# Mutations in a nanobody designed against an iron chaperone

The target is an iron chaperone from the Terrabacteria group.

Target sequence: MAFYSEFLDQLDNQEHRMVLEKVLDWVSETYPQLGGKIAWKQPMFTDHGTFIIGFSVAKNNFAFTPESVTISKFETQIEKTGYTHTPNIVRVPFDAKIDYELIGKMIEFNIEDKKDYSNFFRK

Starting nanobody, numbered sequentially along the chain: EVKLVESGGGLVQPGGSLRLSCAASGSISDFFIIGWYRQTPGKQRDLVADIYFDGSINYGDSVKGRFTISRDNTKNTVYLQMNSLKPEDTAVYYCYGVDSGLTDYWGQGTQVTVSS

Backbone model:
């Protein structure tokens, strides 16, 4: 049973649940080295005890945070998708095309950038 | 509905100090991240300082060693102590928070002007 199964159960809209489940499954399958836990009611993927990416859900979008440094690094690519973003949050409408390549690049950047890092969040 | 309200901005001479406050209408202990950004005209908002739910603190490179962020959960307030102010610190300072559902909130901003 995936560590995020109860998180997904909070979604009433079945189509939205299927979209988000597919994203979370994709992350777990593509990066099997990542650990997972629920913290602050969010599914969080970790590496060596450090935070890599976290997810949440709202009525018409899901959101993720890869930390602000990573959003800043990929800002131009995020803007090309049409997703909205703030300094810490990327919001993906449930009816939008999911850019797995971009999400993957953010995850891969965090894995490499934090490989020798000992704190949960960047300082 | 959470609201963030900044106060404490103003005009100060180079080398001076100011203390900004951000009062939250909801509990700041529910915030995943809370802190400060600043913006000069025609530029993007830049991180000044933030505090994560685990107590981790980050500072922008240009303010490290001069600014100190702190929080008082009993007053639902986040503070930014700004020392050794420089003309380049002139900006609108925004309180910024992200709650546990990854919803973010911006205050209305408070002007800080460091006159050369």
């Amino acid at each position: 049973m995936a560590f995020y199964s109860e998180f997904l159960d909070q979604l009433d809209n079945q189509e939205h649940r299927m979209v988000l489940e597919k994203v979370l499954d994709w992350v777990s399958e593509t990066y099997p080295q990542l650990g997972g836990k629920i913290a602050w009611k969010q599914p969080m993927f970790t590496d060596h005890g450090t935070f890599i990416i976290g997810f949440s859900v709202a009525k018409n979008n899901f959101a993720f945070t890869p930390e602000s440094v990573t959003i800043s690094k990929f800002e131009t690519q995020i803007e090309k998708t049409g997703y909205t973003h703030t300094p810490n949050i990327v919001r993906v409408p449930f009816d939008a095309k999911i850019d797995y390549e971009l999400i993957g690049k953010m995850i891969e950047f965090n894995i490499e950038d934090k490989k020798d890092y000992s704190n949960f969040f960047r300082k | 509905e959470v609201k963030l309200v900044e106060s404490g901005g103003g005009l100060v001479q180079p080398g001076g100090s100011l203390r900004l406050s951000c009062a939250a209408s909801g509990s700041i202990s529910d915030f995943f991240i809370i802190g400060w950004y600043r913006q000069t005209p025609g530029k993007q908002r830049d991180l000044v300082a933030d505090i994560y739910f685990d107590g981790s603190i980050n500072y922008g490179d240009s303010v490290k060693g001069r600014f100190t962020i702190s929080r008082d959960n009993t007053k639902n307030t986040v503070y930014l102590q700004m020392n050794s102010l420089k003309p380049e610190d002139t900006a609108v300072y925004y309180c910024y928070g992200v709650d546990s559902g990854l919803t973010d909130y911006w205050g209305q901003g408070t002007q800080v002007t460091v006159s050369s």

All structures and binding effects described here were computed, not measured.

## L102V

Once L102V was introduced, the predicted interaction weakened sharply relative to the starting design, which served as the initial reference. Leu102, in CDR3, lay against the target's Gln42, Phe55, Ser56, Ala63, Phe64, Thr65 and Ile89, with its backbone hydrogen-bonded to Arg91. The mutant could not be placed reliably on the target. Valine is shorter and branches next to the backbone, so it probably could not fill this site on the target's strands.

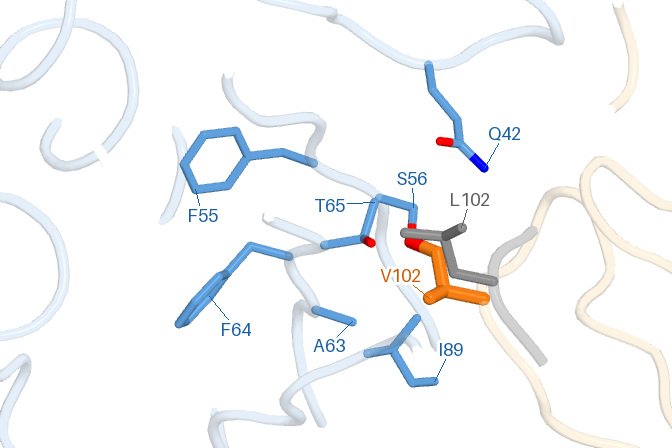
L102V amid target Gln42, Phe55, Ser56, Ala63, Phe64, Thr65 and Ile89, with the old side chain gray, the new one orange and target residues blue. In every panel, a dashed line is a polar contact in that particular model; some don't hold up in repeat predictions, and the text doesn't count them.

## G101Y

Following G101Y, predicted binding was enhanced, and this mutant became the reference. The CDR3 backbone at position 101 kept its hydrogen bond to target Ser56. The binder's Ser100 gained contact with target Lys41, while its Tyr96 lost a hydrogen bond to Thr86. The new ring made no clear contact of its own, so the source of the gain was uncertain, although replacing glycine may have steadied the loop.

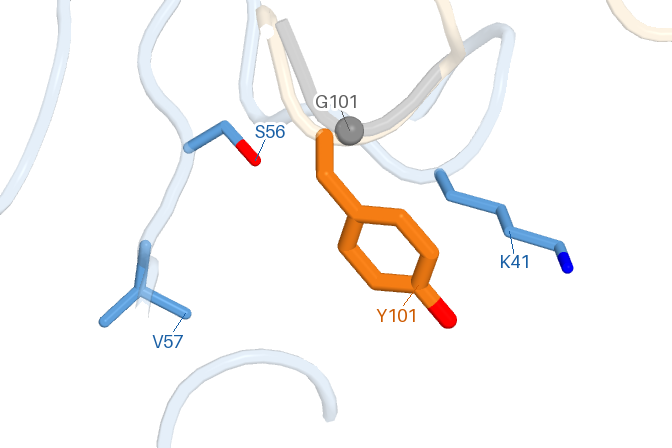
G101Y beside target Lys41, Ser56 and Val57.

## S100I

If tested, S100I should come out behind the reference. Ser100 of CDR3 had rested against the target's Trp40 and Lys41. Isoleucine gave up those contacts and formed a backbone hydrogen bond to Gln42. Elsewhere, binder Tyr96 recovered its bond to Thr86 and binder Val98 met Asn88. These gains did not compensate, suggesting that the bulkier side chain fitted poorly beside the target loop.

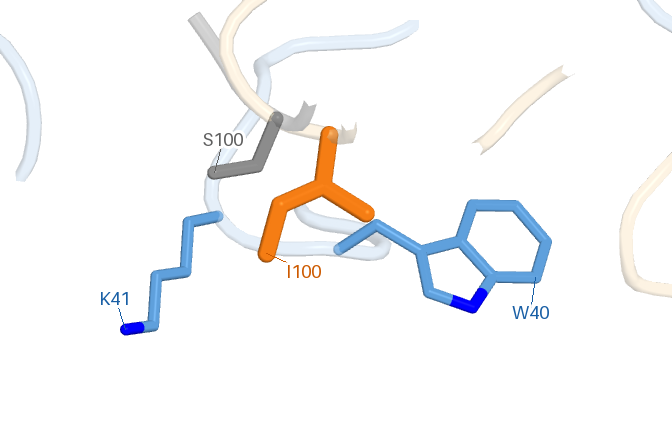
S100I near target Trp40 and Lys41.

## D104E

With D104E in place, the modelled interaction became much weaker. Asp104, in CDR3, touched and hydrogen-bonded to target Thr86 and formed a salt bridge with Arg91. Glutamate preserved all of this and also reached Ile89, while the binder's Val98 lost its own contact with Ile89 and its Phe31 gained a backbone hydrogen bond to Trp40. The extra methylene may have disturbed the packing around Ile89, but the contacts hardly explained so large a loss.

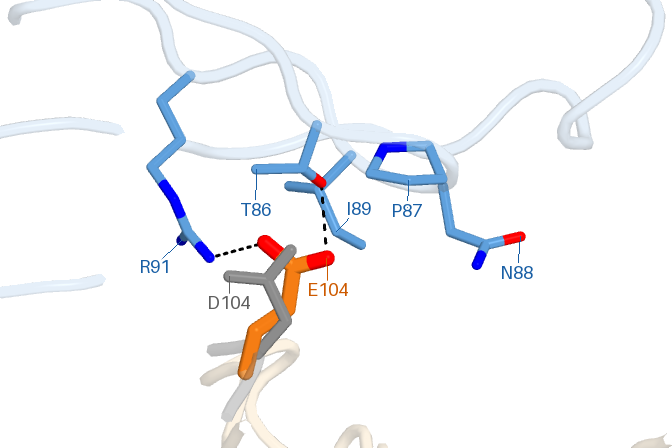
D104E with target Thr86, Pro87, Asn88, Ile89 and Arg91.

## D54F

After D54F, predicted binding was greatly reduced. Asp54 of CDR2 had lain against target Phe121, and with phenylalanine in its place no dependable complex was obtained. An aromatic neighbor on the target thus did not guarantee a home for another ring. The position may have lacked room, or aspartate may have helped shape the CDR2 turn.

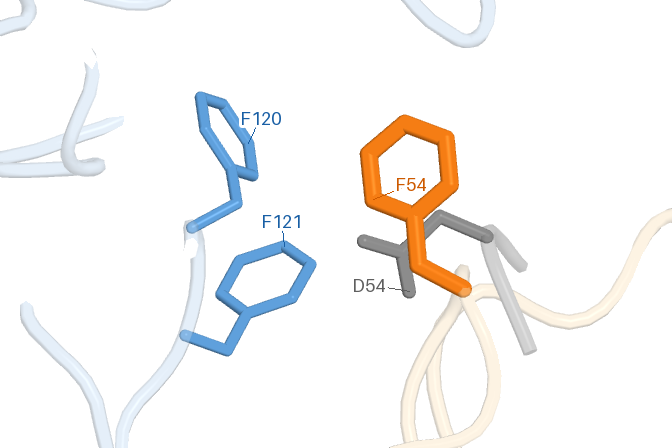
D54F next to target Phe120 and Phe121.

## Y96F

Y96F would be expected to come out level with the reference, and it was not retained. Tyr96, at the base of CDR3, only grazed the target's Thr86, Pro87 and Asn88 in the reference, and phenylalanine merely brushed Asn88. The framework residue Gln44 gained a hydrogen bond to target Glu75. The tyrosine hydroxyl appeared dispensable in this setting.

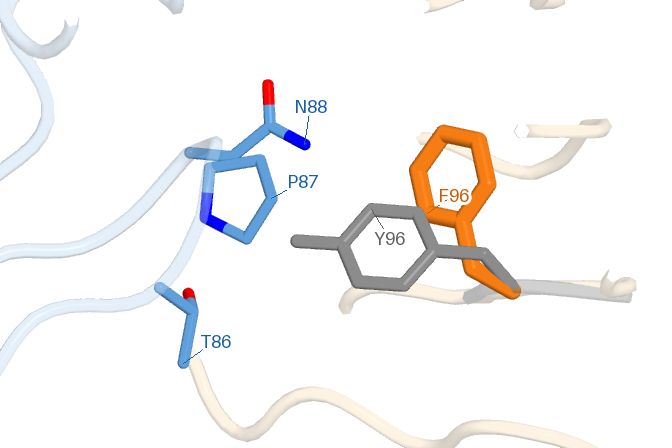
Y96F near target Thr86, Pro87 and Asn88.

## S100M

Once S100M was introduced, the computed interaction weakened. Methionine maintained serine's contacts with target Trp40 and Lys41, and binder Tyr96 regained its hydrogen bond to Thr86, so no missing contact accounted for the decline. Since flexible methionine and branched isoleucine both fell short, this CDR3 position seemed to prefer a small or polar residue.

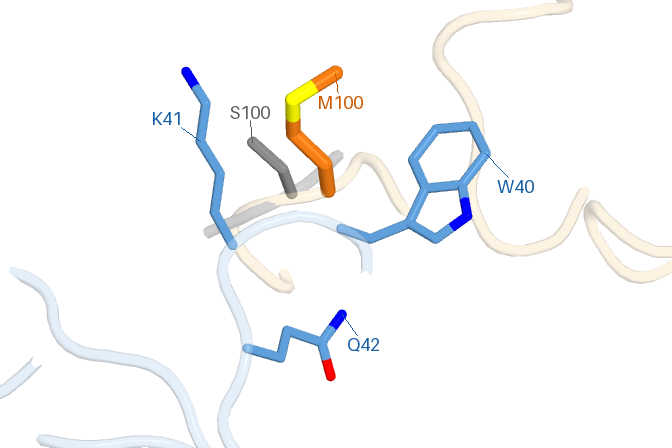
S100M beside target Trp40, Lys41 and Gln42.

## F32V

Following F32V, predicted binding fell steeply. The ring of Phe32, in CDR1, was nestled among the target's Trp40, Met44, Thr65 and Phe121, a largely hydrophobic patch well suited to an aromatic group. The valine mutant had no well-defined binding mode. Its side chain, though hydrophobic, was presumably too small to span the patch.

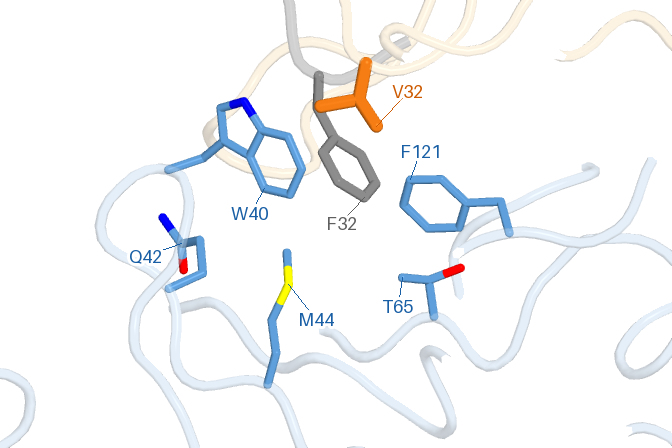
F32V among target Trp40, Gln42, Met44, Thr65 and Phe121.

## F32L

In a test, F32L should fall behind the reference. Leucine still touched target Phe121 but no longer reached Trp40, Met44 or Thr65, and the binder's Ser100 lost contact with Lys41. The penalty was milder than with valine, consistent with a site that rewards hydrophobic bulk and is best covered by a broad, flat ring.

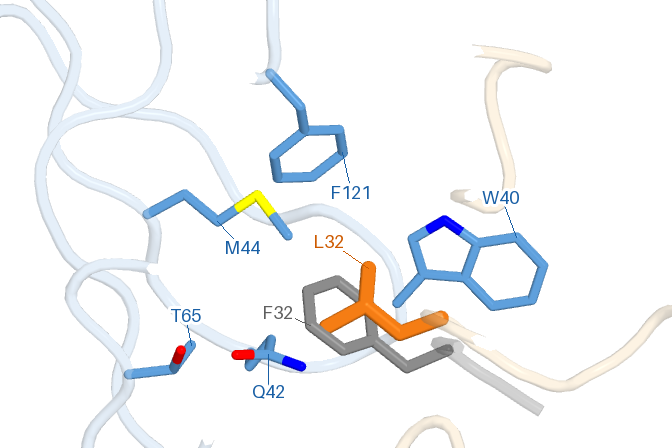
F32L with target Trp40, Gln42, Met44, Thr65 and Phe121.

## I33V

When I33V was made, the predicted interaction weakened markedly. Ile33 of CDR1 sat against target Asn88, which the shorter valine scarcely reached. The binder gained hydrogen bonds from Tyr52 to Asn88 and from Tyr96 to Thr86, but its Ser100 lost contact with Lys41. Removing a single methyl group was costly, perhaps because it loosened a close fit that added polar contacts could not replace.

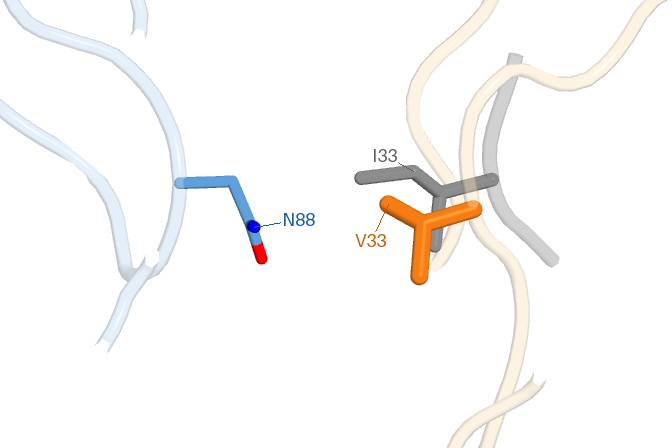
I33V beside target Asn88.

## F32P

Following F32P, modelled binding was severely reduced, and the mutant could not be positioned with confidence. Proline removed the CDR1 ring that had engaged target Trp40, Met44, Thr65 and Phe121. It also restricts the backbone and lacks an amide hydrogen, which may have distorted the loop, although valine had shown that a small side chain could do comparable harm.

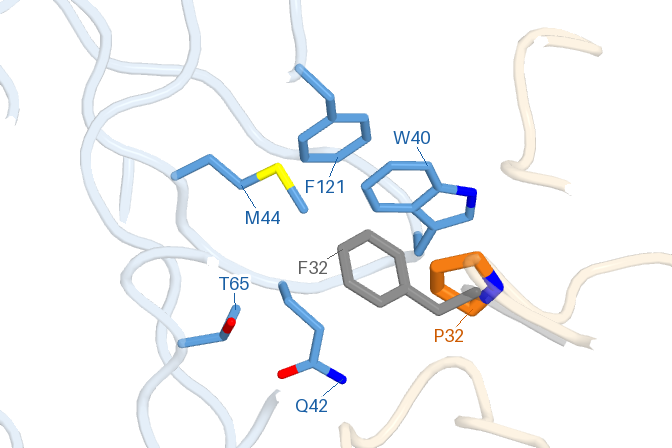
F32P among target Trp40, Gln42, Met44, Thr65 and Phe121.

## L102Q

If tested, L102Q should come out far behind the reference. No trustworthy complex emerged for this CDR3 mutant. Glutamine has ample length, but it would place a polar amide where leucine had met the target's Phe55, Ala63, Phe64 and Ile89. Burying that amide without suitable hydrogen-bond partners was a likely source of the penalty.

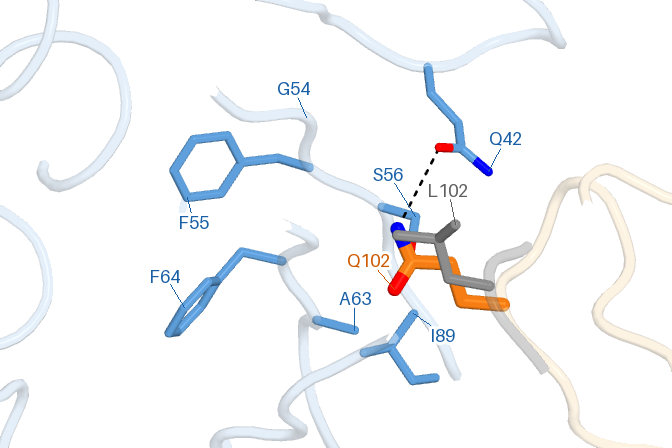
L102Q near target Gln42, Gly54, Phe55, Ser56, Ala63, Phe64 and Ile89.

## L102T

Once L102T was introduced, the predicted interaction deteriorated sharply, again leaving the binding mode unresolved. Threonine combines the short, branched shape of valine with a polar hydroxyl. The target's Ser56 and Thr65 bordered the site, yet these polar neighbors apparently offered nothing to make up for leucine's nonpolar surface.

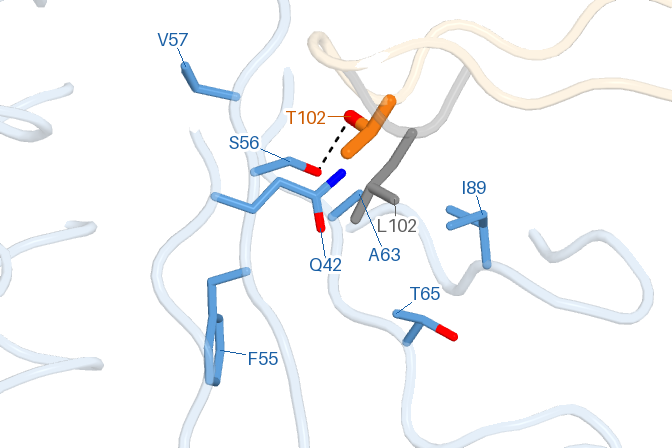
L102T amid target Gln42, Phe55, Ser56, Val57, Ala63, Thr65 and Ile89.

## Y101N

Following Y101N, computed binding was reduced. The CDR3 backbone bond to target Ser56 survived, and the binder's Tyr37 and Tyr96 gained hydrogen bonds to Asn88 and Thr86, respectively. However, binder Ser100 lost the contact with Lys41 that had appeared with G101Y. With both glycine and asparagine inferior to tyrosine, the benefit seemed to require a large or aromatic side chain.

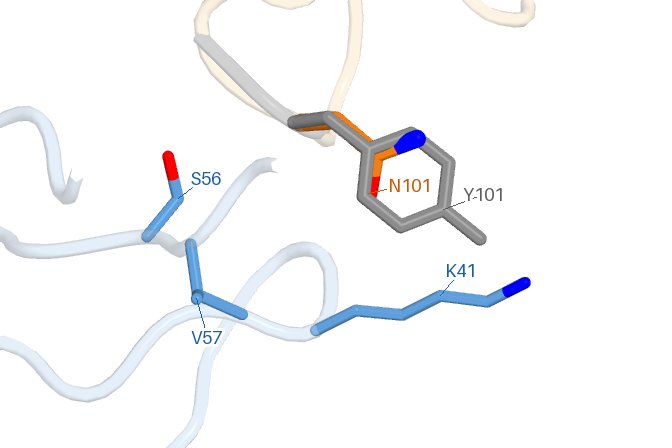
Y101N beside target Lys41, Ser56 and Val57.

## N58R

N58R would be expected to come out ahead of the reference, and it was carried forward alongside G101Y. Asn58, in CDR2, had hydrogen-bonded to the backbone of the target's C-terminal Arg122 and Lys123 and touched Lys123. Arginine gave up those bonds, lay along both residues and formed a hydrogen bond to Ser68 in a target helix. Its length probably allowed a better fit, despite the positive side chains nearby.

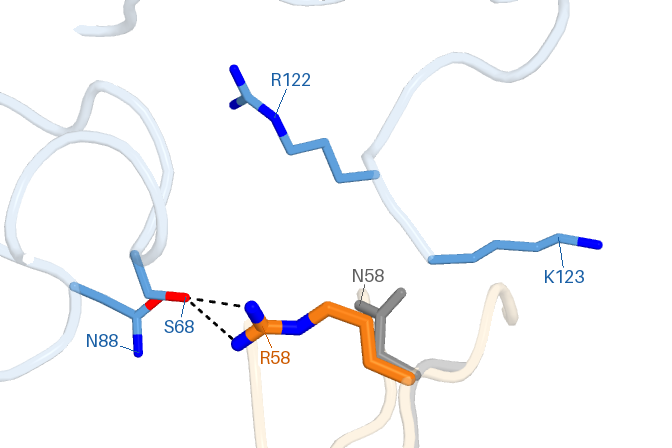
N58R with target Ser68, Asn88, Arg122 and Lys123.

## Y101F

With Y101F introduced, the predicted interaction persisted essentially unaltered, and tyrosine was kept. In the new reference, Tyr101 of CDR3 both touched and hydrogen-bonded to target Lys41. Phenylalanine lost these contacts but retained the backbone bond to Ser56. Together with the glycine and asparagine results, this suggested that the ring mattered more than its hydroxyl.

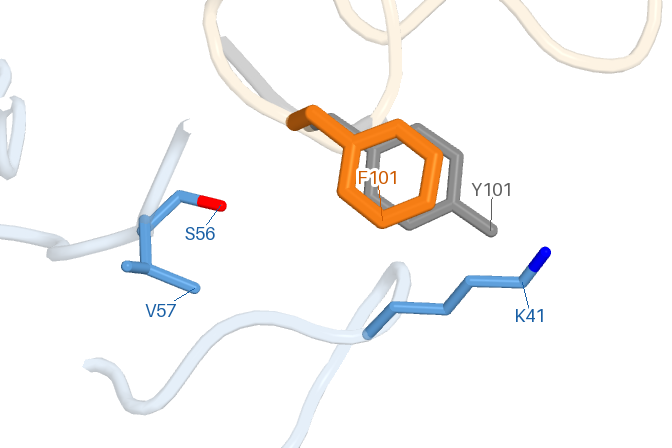
Y101F beside target Lys41, Ser56 and Val57.

## F53I

Following F53I, predicted binding was enhanced, and this mutant became the reference. Phe53 of CDR2 had contacted the target's Trp40, Met44 and Phe121, whereas isoleucine touched only Trp40. Binder Asp54 gained contact with Trp40, but binder Asp30 lost a backbone hydrogen bond to it. The binder's Ser100 and Phe32 also lost contact with Trp40 and Thr65, respectively. The contacts did not explain the improvement, though a smaller residue may have eased crowding on the patch shared with binder Phe32.

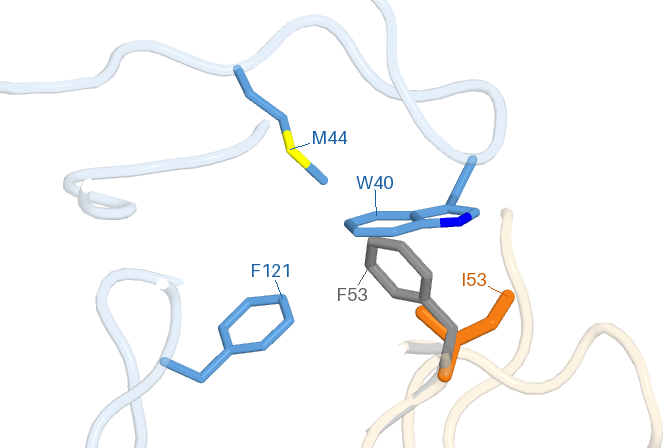
F53I near target Trp40, Met44 and Phe121.

## L102I

If tested, L102I should trail the reference by a wide margin. Isoleucine still touched target Gln42, Ser56 and Ile89, but lost Phe55, Ala63, Phe64, Thr65 and the backbone bond to Arg91. The binder's Tyr37 and Tyr96 lost hydrogen bonds to Asn88, and its Phe32 lost contact with Gln42, although Ser100 gained a backbone bond there. Because the two isomers match in size and are similarly hydrophobic, this CDR3 site appeared to select for leucine's shape.

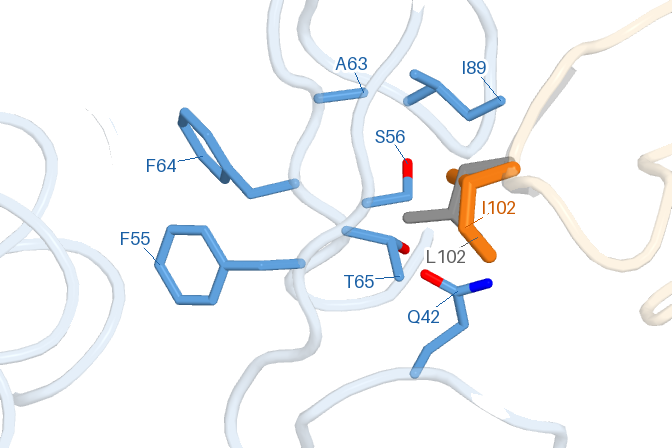
L102I amid target Gln42, Phe55, Ser56, Ala63, Phe64, Thr65 and Ile89.

## S100R

Once S100R was introduced, the modelled interaction weakened. Arginine kept serine's contact with target Lys41 and gained a backbone hydrogen bond to Gln42, but brought a positive charge close to that lysine. Binder Tyr101 lost its contact and hydrogen bond with Lys41, and binder Gln44 lost its bond to Glu75, while Phe32 regained contact with Thr65. Repulsion may have contributed, but uncharged isoleucine and methionine had also lost ground, making size the likelier common cause.

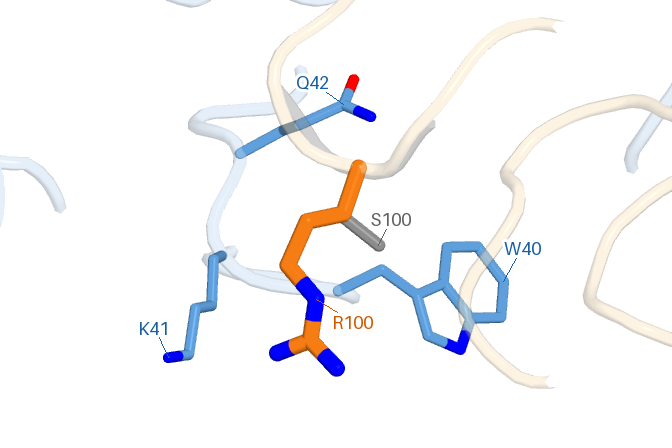
S100R beside target Trp40, Lys41 and Gln42.

## The resulting design

The best design overall carried F53I/N58R/G101Y. Its complex was modelled with confidence, and it was predicted to bind far better than the starting nanobody.

Final sequence: EVKLVESGGGLVQPGGSLRLSCAASGSISDFFIIGWYRQTPGKQRDLVADIYIDGSIRYGDSVKGRFTISRDNTKNTVYLQMNSLKPEDTAVYYCYGVDSYLTDYWGQGTQVTVSS

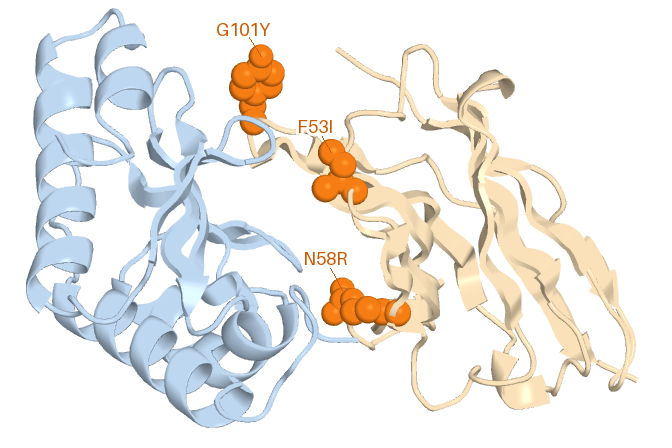
The whole final complex, with the target pale blue, the binder pale orange and the F53I/N58R/G101Y side chains as orange spheres.

## What the target asks of a binder

The predictions favored an interface anchored by two hydrophobic binder residues. Leu102 filled the site around the target's Phe55, Ala63, Phe64 and Ile89, and shorter, polar or differently branched replacements all carried large penalties. Phe32 covered the target's Trp40, Met44 and Phe121, where smaller side chains fell short. Binder Ile33 against Asn88, and binder Asp104 against Thr86 and Arg91, were sensitive to even a single carbon's change in length.

Around this core, the models favored an aromatic ring at binder position 101, arginine at 58 reaching toward target Ser68, and isoleucine over phenylalanine at 53 beside Trp40. The hydroxyls of binder Tyr96 and Tyr101 appeared optional. The predictions argued against enlarging binder Ser100, against phenylalanine in place of binder Asp54, and against trading a close side-chain fit for additional hydrogen bonds.